# Side-chain replacements in an antibody Fv against a YCII-related protein

The target is a YCII-related domain-containing protein from Nitrososphaerota, possibly a single domain of it: MTEFIVLYNAPKSAQDKCKDMSPDEMSKMMEAWMKWAENCGEHLVDMGSILGNGKHLDTSGSTSSSSEVGGYSIMQADNVAKVEELLKENPHLKMGDGFHIEIHEKMPLPKC

Starting Fv: VH: EVQLVQSGAEVKKPGASVKVSCKASGYTFTDYMAHWVRQAPGQGLEWMGRITPDSGGTNYAQKFQGRVTMTRDTSISTAYMELSRLRSDDTAVYYCARLSLLYWGQGTLVTVSS VL: QSVLTQPPSVSEAPRQRVTISCSGSSSLSGWFAVHWYQQLPGKAPKLLIYYDDNRPAGVSDRFSGSKSGTSASLAISGLQSEDEADYYCAALDMNRLIAVFGGGTKLTVL

Here is the predicted structure of the unmutated complex.
Amino acid sequence: MTEFIVLYNAPKSAQDKCKDMSPDEMSKMMEAWMKWAENCGEHLVDMGSILGNGKHLDTSGSTSSSSEVGGYSIMQADNVAKVEELLKENPHLKMGDGFHIEIHEKMPLPKC
Amino acid sequence: EVQLVQSGAEVKKPGASVKVSCKASGYTFTDYMAHWVRQAPGQGLEWMGRITPDSGGTNYAQKFQGRVTMTRDTSISTAYMELSRLRSDDTAVYYCARLSLLYWGQGTLVTVSS
Amino acid sequence: QSVLTQPPSVSEAPRQRVTISCSGSSSLSGWFAVHWYQQLPGKAPKLLIYYDDNRPAGVSDRFSGSKSGTSASLAISGLQSEDEADYYCAALDMNRLIAVFGGGTKLTVL
Repeated sequence: MTEFIVLYNAPKSAQDKCKDMSPDEMSKMMEAWMKWAENCGEHLVDMGSILGNGKHLDTSGSTSSSSEVGGYSIMQADNVAKVEELLKENPHLKMGDGFHIEIHEKMPLPKC
Repeated sequence: EVQLVQSGAEVKKPGASVKVSCKASGYTFTDYMAHWVRQAPGQGLEWMGRITPDSGGTNYAQKFQGRVTMTRDTSISTAYMELSRLRSDDTAVYYCARLSLLYWGQGTLVTVSS
Repeated sequence: QSVLTQPPSVSEAPRQRVTISCSGSSSLSGWFAVHWYQQLPGKAPKLLIYYDDNRPAGVSDRFSGSKSGTSASLAISGLQSEDEADYYCAALDMNRLIAVFGGGTKLTVL
């Protein structure tokens, strides 16, 4: 099976939504993620992590990242269509406007 | 209000089995996973496993693999934990709790004595 | 197996502040949260702190939680004799879909 990096994107203003959630809302979200993971089975290689404190580094130095990436997972499947099918049920897509997922295939190193 | 009401205390002999029930109310039972946790006298909390009421899927702690069976009946919002081949060191209070661990049942004392 | 590590006991004088640590291994990385429980003698565990630093209604603001990386802390200020209890941390391991508990910490108010 081919591995894919799955990036969970959200607007910067919305990435703090979890801070305002009630205990029951937080619990339901965690349950939804665990149910999704259970349904993915072997296709979910790594649930991943929430990402924060991002940096942008270029030849001019280091600044805070403007990226909307707020988390990642690692998935595997025979093709990207299977990964898309599983991700349609992912809780991230139910969080509101601007929440979206990017799927990138892990490519082999090119021969030189 | 969320409530988890467990079955009453039990006294068992070594080698027997016990089945503890946990009836949920105040929430949609199939939306939340349930844990089973025990505490032997004078000991800490010990995770035994969990069940997903929607799918019936389970995950057991290695220590209990082969002796524990967790089931549920979604029609009456009830989870069950059965522990077989009981030993005296299985004497404990057994708790059910929602996955968040925010809501716990009242506990069920199981005493295993010869 | 790597689980949550707590000191077996801590002690401090009345009206002072104490901190109880809870350390996880890197195997608990990814989407996990830490809860804290107080267990008075002969009683069921009572939730003090949920999802790292949130306090339920009815729990004194003398109790506070924090988390950094795989380490978490429960702080208790203005210690009272009624705070003598066992304290447990718990975490959800989202990659393994399991809950883990610390071994517990006995607090003595001297």

The site combines a methionine-rich helix, spanning target P23 to E38, with a loop around target M47. Initially, VH supplies most polar contacts, to target D24, S27, E31, K35 and E38, while VL covers mainly hydrophobic side chains.

All structures and binding outcomes here are computed, not measured. Numbering is sequential along each chain, and binder residues are marked VH or VL. Each trial modifies, and is compared with, the working design, the best so far.

## Trial 1: VH D54Y and VL W31F

This pair is predicted to bind more loosely than the starting design. Originally, VH D54 grazes target K35, and VL W31 rests against target W33, M47 and I50. A smaller ring may cover that patch less well, but the variant yields no reliable pose to check.

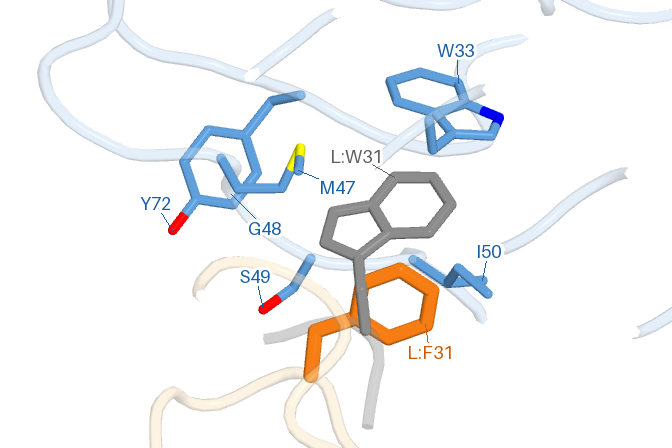
VL W31F, overlaid on the earlier pose, appears with target W33, M47, G48, S49, I50 and Y72 (old side chain gray, new orange, target blue). The close-ups each come from a single predicted structure, whose polar contacts are dashed; only those that persist from model to model count as bonds in the text.

## Trial 2: VH Y32V and VL Y51M

These replacements are expected to leave binding about the same and are not kept. VH V32 retains target E31 but releases S27 and K28. VL M51 still meets target M26 and M30, without tyrosine's hydrogen bond to the S27 backbone. New packing by VH L99, L102 and Y103 may compensate.

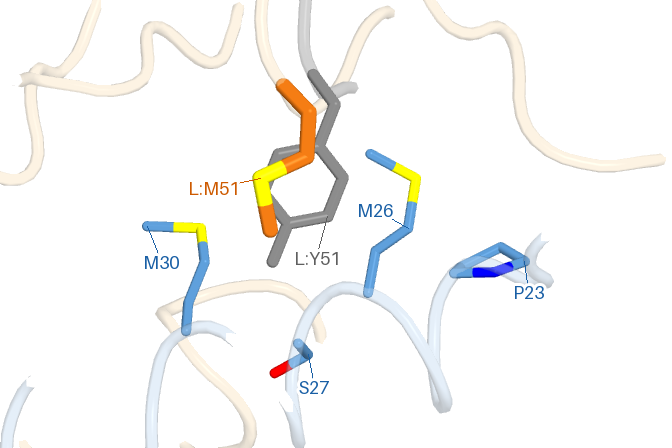
VL Y51M appears with target P23, M26, S27 and M30.

## Trial 3: VH L101V and VL P56L

This variant is kept, with better predicted binding. VH position 101 has no stable target contact before or after, whereas VL L56 newly reaches target P23. That hydrophobic contact is a plausible cause, although neither replacement is tested alone.

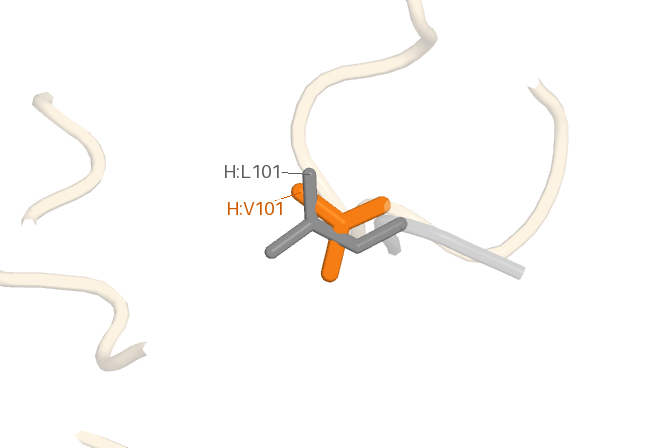
VH L101V appears with no target residue close enough to draw.

## Trial 4: VH S100H, VL W31F and VL L97Y

Predicted binding is far looser than for the working design. VH H100 trades serine's hydrogen bond to target S27 for contact with M30. VL F31 loses tryptophan's packing against target W33 and M47 and its hydrogen bond to the M47 backbone, which phenylalanine's ring cannot donate. VL Y97 loses target E38. Any of these could contribute.

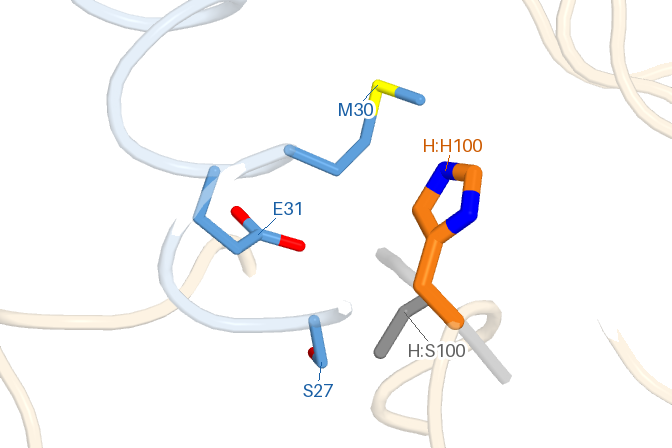
VH S100H appears with target S27, M30 and E31.

## Trial 5: VH F29D

This replacement is expected to leave the Fv about as able to bind and is not kept. Neither residue steadily touches the target. Backbone hydrogen bonds from VH D31 and L99 appear, perhaps offsetting lost contact between VH S100 and target S27.

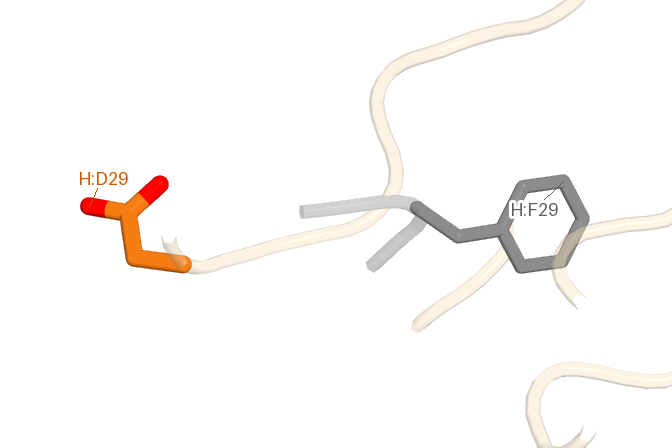
VH F29D appears with the old binder overlaid on the new pose and no target residue within drawing range.

## Trial 6: VL Y51L

The prediction is no gain and no loss, so tyrosine stays. Leucine keeps contact with target M30 but gives up M26, suggesting that an aromatic ring is not essential here.

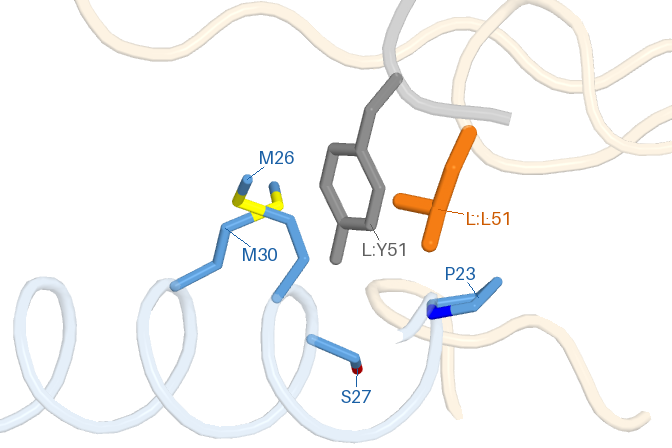
VL Y51L appears with target P23, M26, S27 and M30.

## Trial 7: VH T30D

This variant is predicted to bind more loosely than the working design. The backbone of VH T30 hydrogen-bonds to target K35, whereas aspartate only brushes that lysine. The opposite charges apparently do not make up for the lost bond.

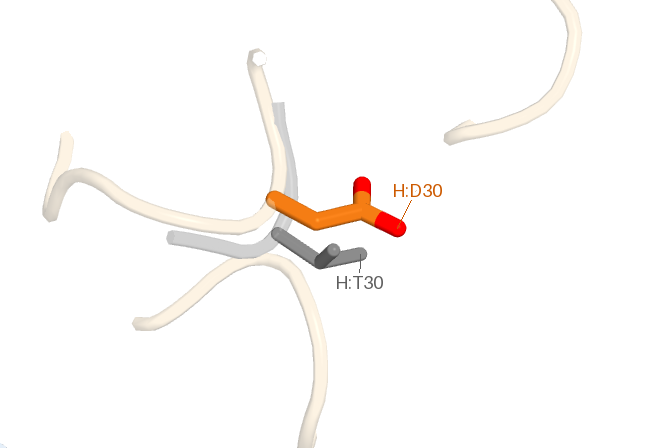
VH T30D appears with no target residue close enough to draw.

## Trial 8: VH Y32R, VL G30S and VL Y51V

These replacements are expected to leave the Fv less able to bind. VH R32 gains a salt bridge to target D24 but loses tyrosine's packing against S27 and E31. The shorter VL V51 loses target M30, and VL S30 scarcely reaches target G48. Lost packing may outweigh the new charge pair.

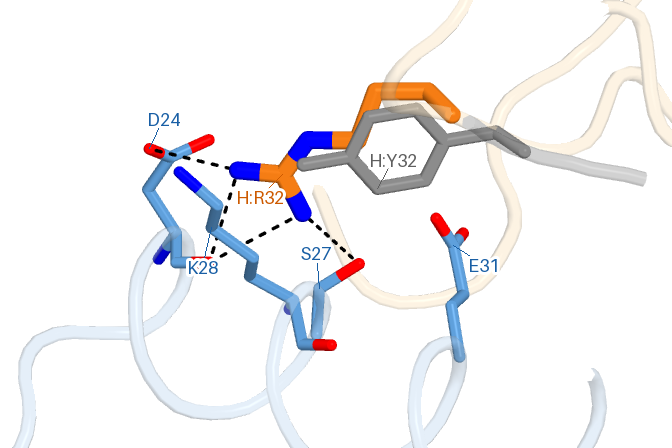
VH Y32R appears with target D24, S27, K28 and E31.

## Trial 9: VH Y32K and VH S100W

This pair is dropped, with worse predicted binding. VH K32 only skims target K28 and E31, where tyrosine lay against the helix. VH W100 reaches target M34 but gives up S27. Both lost ring packing and added bulk are possible causes.

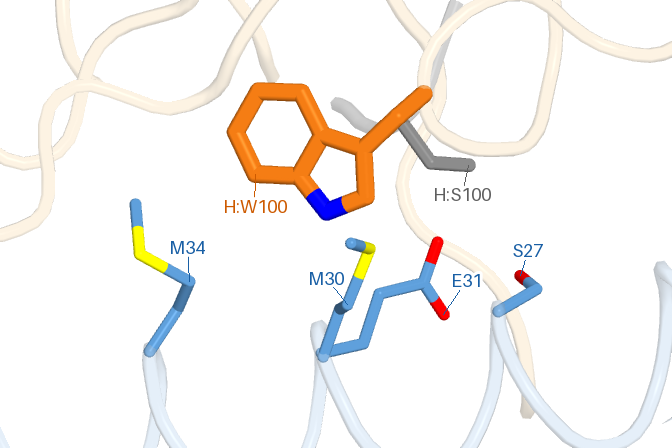
VH S100W appears with target S27, M30, E31 and M34.

## Trial 10: VH Y32W, VL G30A and VL W31F

Modelled binding is looser than for the working design. VH W32 preserves tyrosine's contacts, and VL position 30 remains without a stable partner. VL F31 again loses target W33 and M47, making it the likeliest cause, though hydrogen bonds from VH S55 and S100 also disappear.

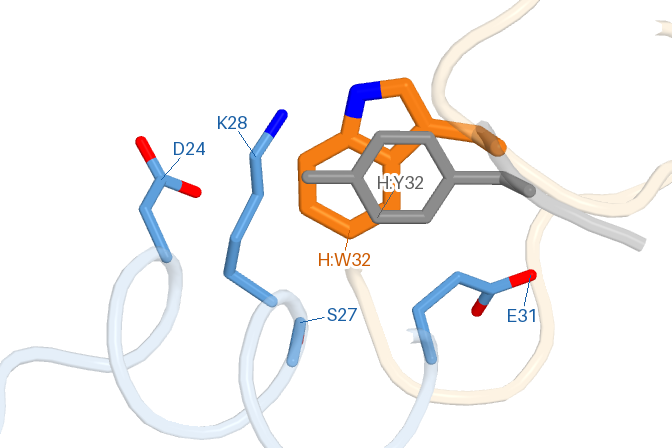
VH Y32W appears with target D24, S27, K28 and E31.

## Trial 11: VH T30I, VH T52K and VH Y103R

This combination is expected to leave the Fv far less able to bind. The original residues hydrogen-bond to target K35, E38 and D24, respectively. Although the new positive charges replace partners of acidic residues, the variant cannot be placed reliably, and the cause stays unresolved.

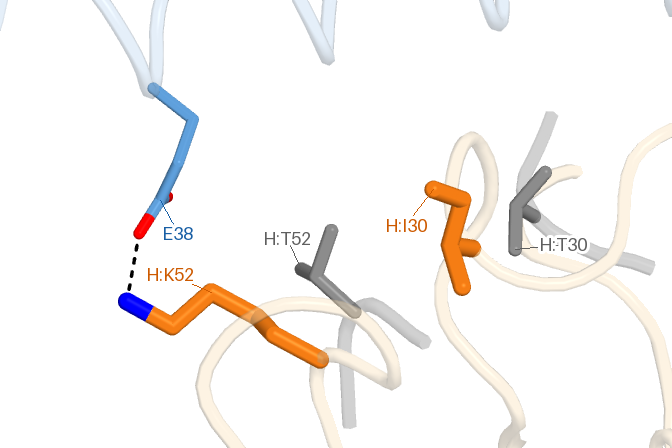
VH T52K and VH T30I appear with target E38.

## Trial 12: VH Y32R and VH T52N

This variant is dropped, as computed binding worsens. VH R32 keeps target K28 and E31 but loses S27. VH N52 preserves the hydrogen bond to target E38 while shifting its packing to K35, whose salt bridge with VH D54 disappears. Either loss may matter.

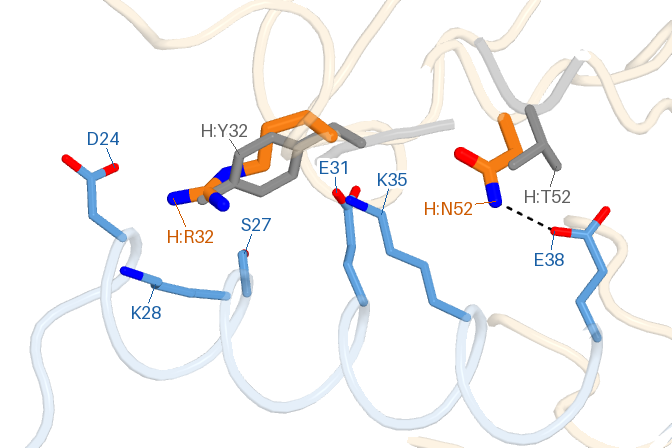
VH Y32R and VH T52N appear with target D24, S27, K28, E31, K35 and E38.

## Trial 13: VH G57K, VH L102E and VL A33G

This variant is predicted to bind more tightly and becomes the working design. VH K57 lies against target E38, adding a complementary charge where glycine had no stable contact. The other two positions stay clear of the target, but VL F32 now meets target M30 and W33, perhaps because the adjacent glycine lets its loop adjust. Hydrogen bonds from VH S55 and Y103 are lost. No single replacement can be credited.

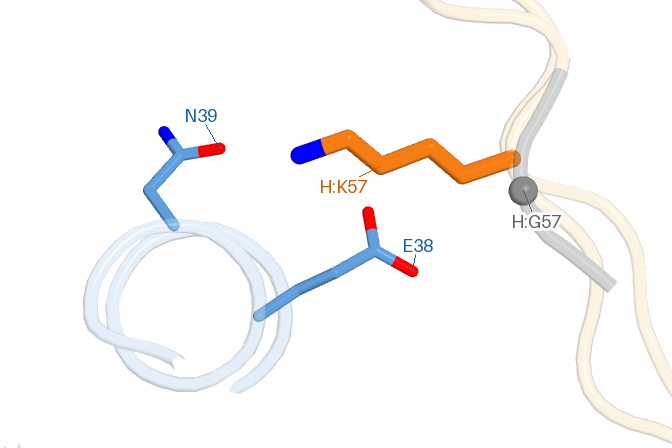
VH G57K appears with target E38 and N39.

## Trial 14: VH M33P and VL G30Q

These replacements are expected to leave binding about level and are not kept. VH P33, lacking an amide hydrogen, loses the backbone bond to target E31, along with packing against M34 and K35. VL Q30 loses glycine's backbone bonds to target S49 and I50. VH R50 gains contact with target M34, but the contacts do not readily explain this tolerance.

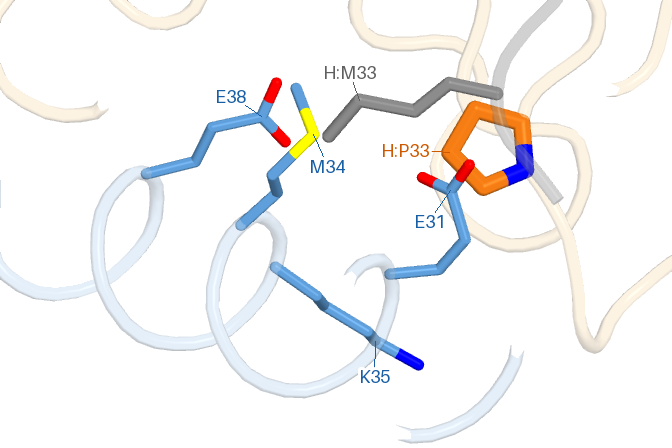
VH M33P appears with target E31, M34, K35 and E38.

## Trial 15: VH T30L

Neither gain nor loss is predicted, so threonine stays. Leucine, unlike aspartate, preserves the backbone hydrogen bond to target K35. The side chain can apparently vary provided that bond survives.

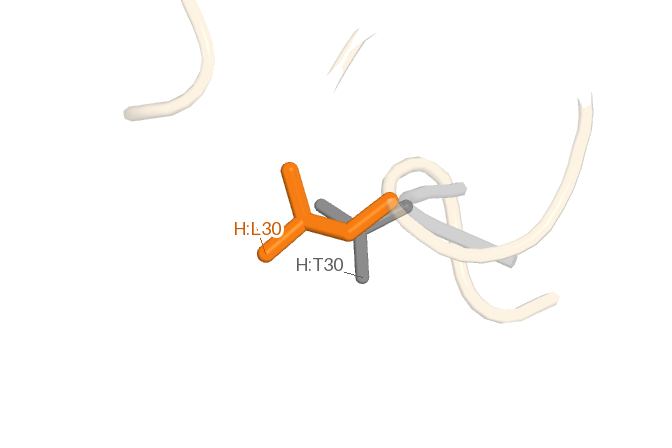
VH T30L appears with no target residue close enough to draw.

## Trial 16: VH S100P

This replacement is predicted to tighten binding and is kept. In the working design, serine touches target S27, M30 and E31 and hydrogen-bonds to E31; proline retains only M30. Contacts alone do not explain the gain. Compact, rigid proline may hold the loop in a favorable shape, which histidine and tryptophan would not enforce.

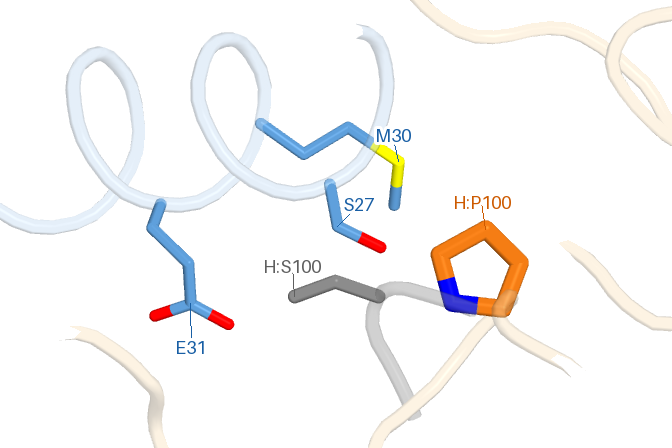
VH S100P appears with target S27, M30 and E31.

## Final design

The best design overall comes from trial 16: VH: EVQLVQSGAEVKKPGASVKVSCKASGYTFTDYMAHWVRQAPGQGLEWMGRITPDSGKTNYAQKFQGRVTMTRDTSISTAYMELSRLRSDDTAVYYCARLPVEYWGQGTLVTVSS VL: QSVLTQPPSVSEAPRQRVTISCSGSSSLSGWFGVHWYQQLPGKAPKLLIYYDDNRLAGVSDRFSGSKSGTSASLAISGLQSEDEADYYCAALDMNRLIAVFGGGTKLTVL

It carries VH G57K, S100P, L101V and L102E, plus VL A33G and P56L. Its interface is modelled with confidence, and its predicted binding is far better than at the start.

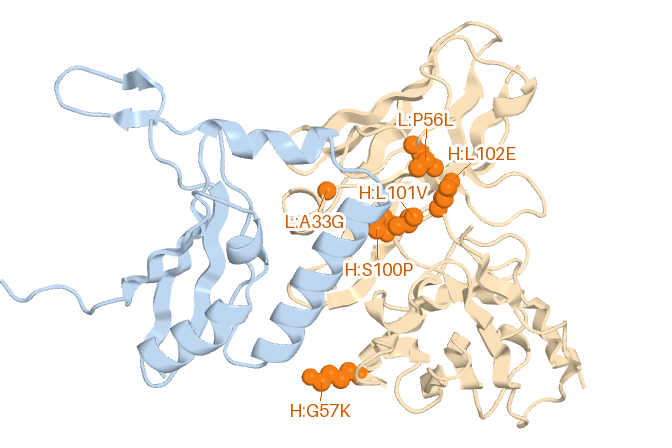
The final complex appears with the target pale blue, the binder pale orange and side chains differing from the start as orange spheres.

## What the target wants from a binder

The predictions favor hydrophobic coverage of target M30, W33, M34 and M47, supplied by aromatic VL W31 and F32 and nonpolar VL L92, M94 and L97. Tryptophan at VL 31 offers both a broad ring and a hydrogen bond to the target backbone. VL Y50 and L56 cover target P23, while VL 51 tolerates leucine.

Around this core, the favored design pairs charges: VH R50 with target E38, VH D54 with target K35, and VH R98 with target D24. It also places VH K57 beside target E38, VH Y32 along the helix, and a compact proline at VH 100.

The predictions argue against aspartate at VH 30. Less certainly, because they occur only in combinations, phenylalanine at VL 31, positive charges at VH 32 and bulky rings at VH 100 are also disfavored.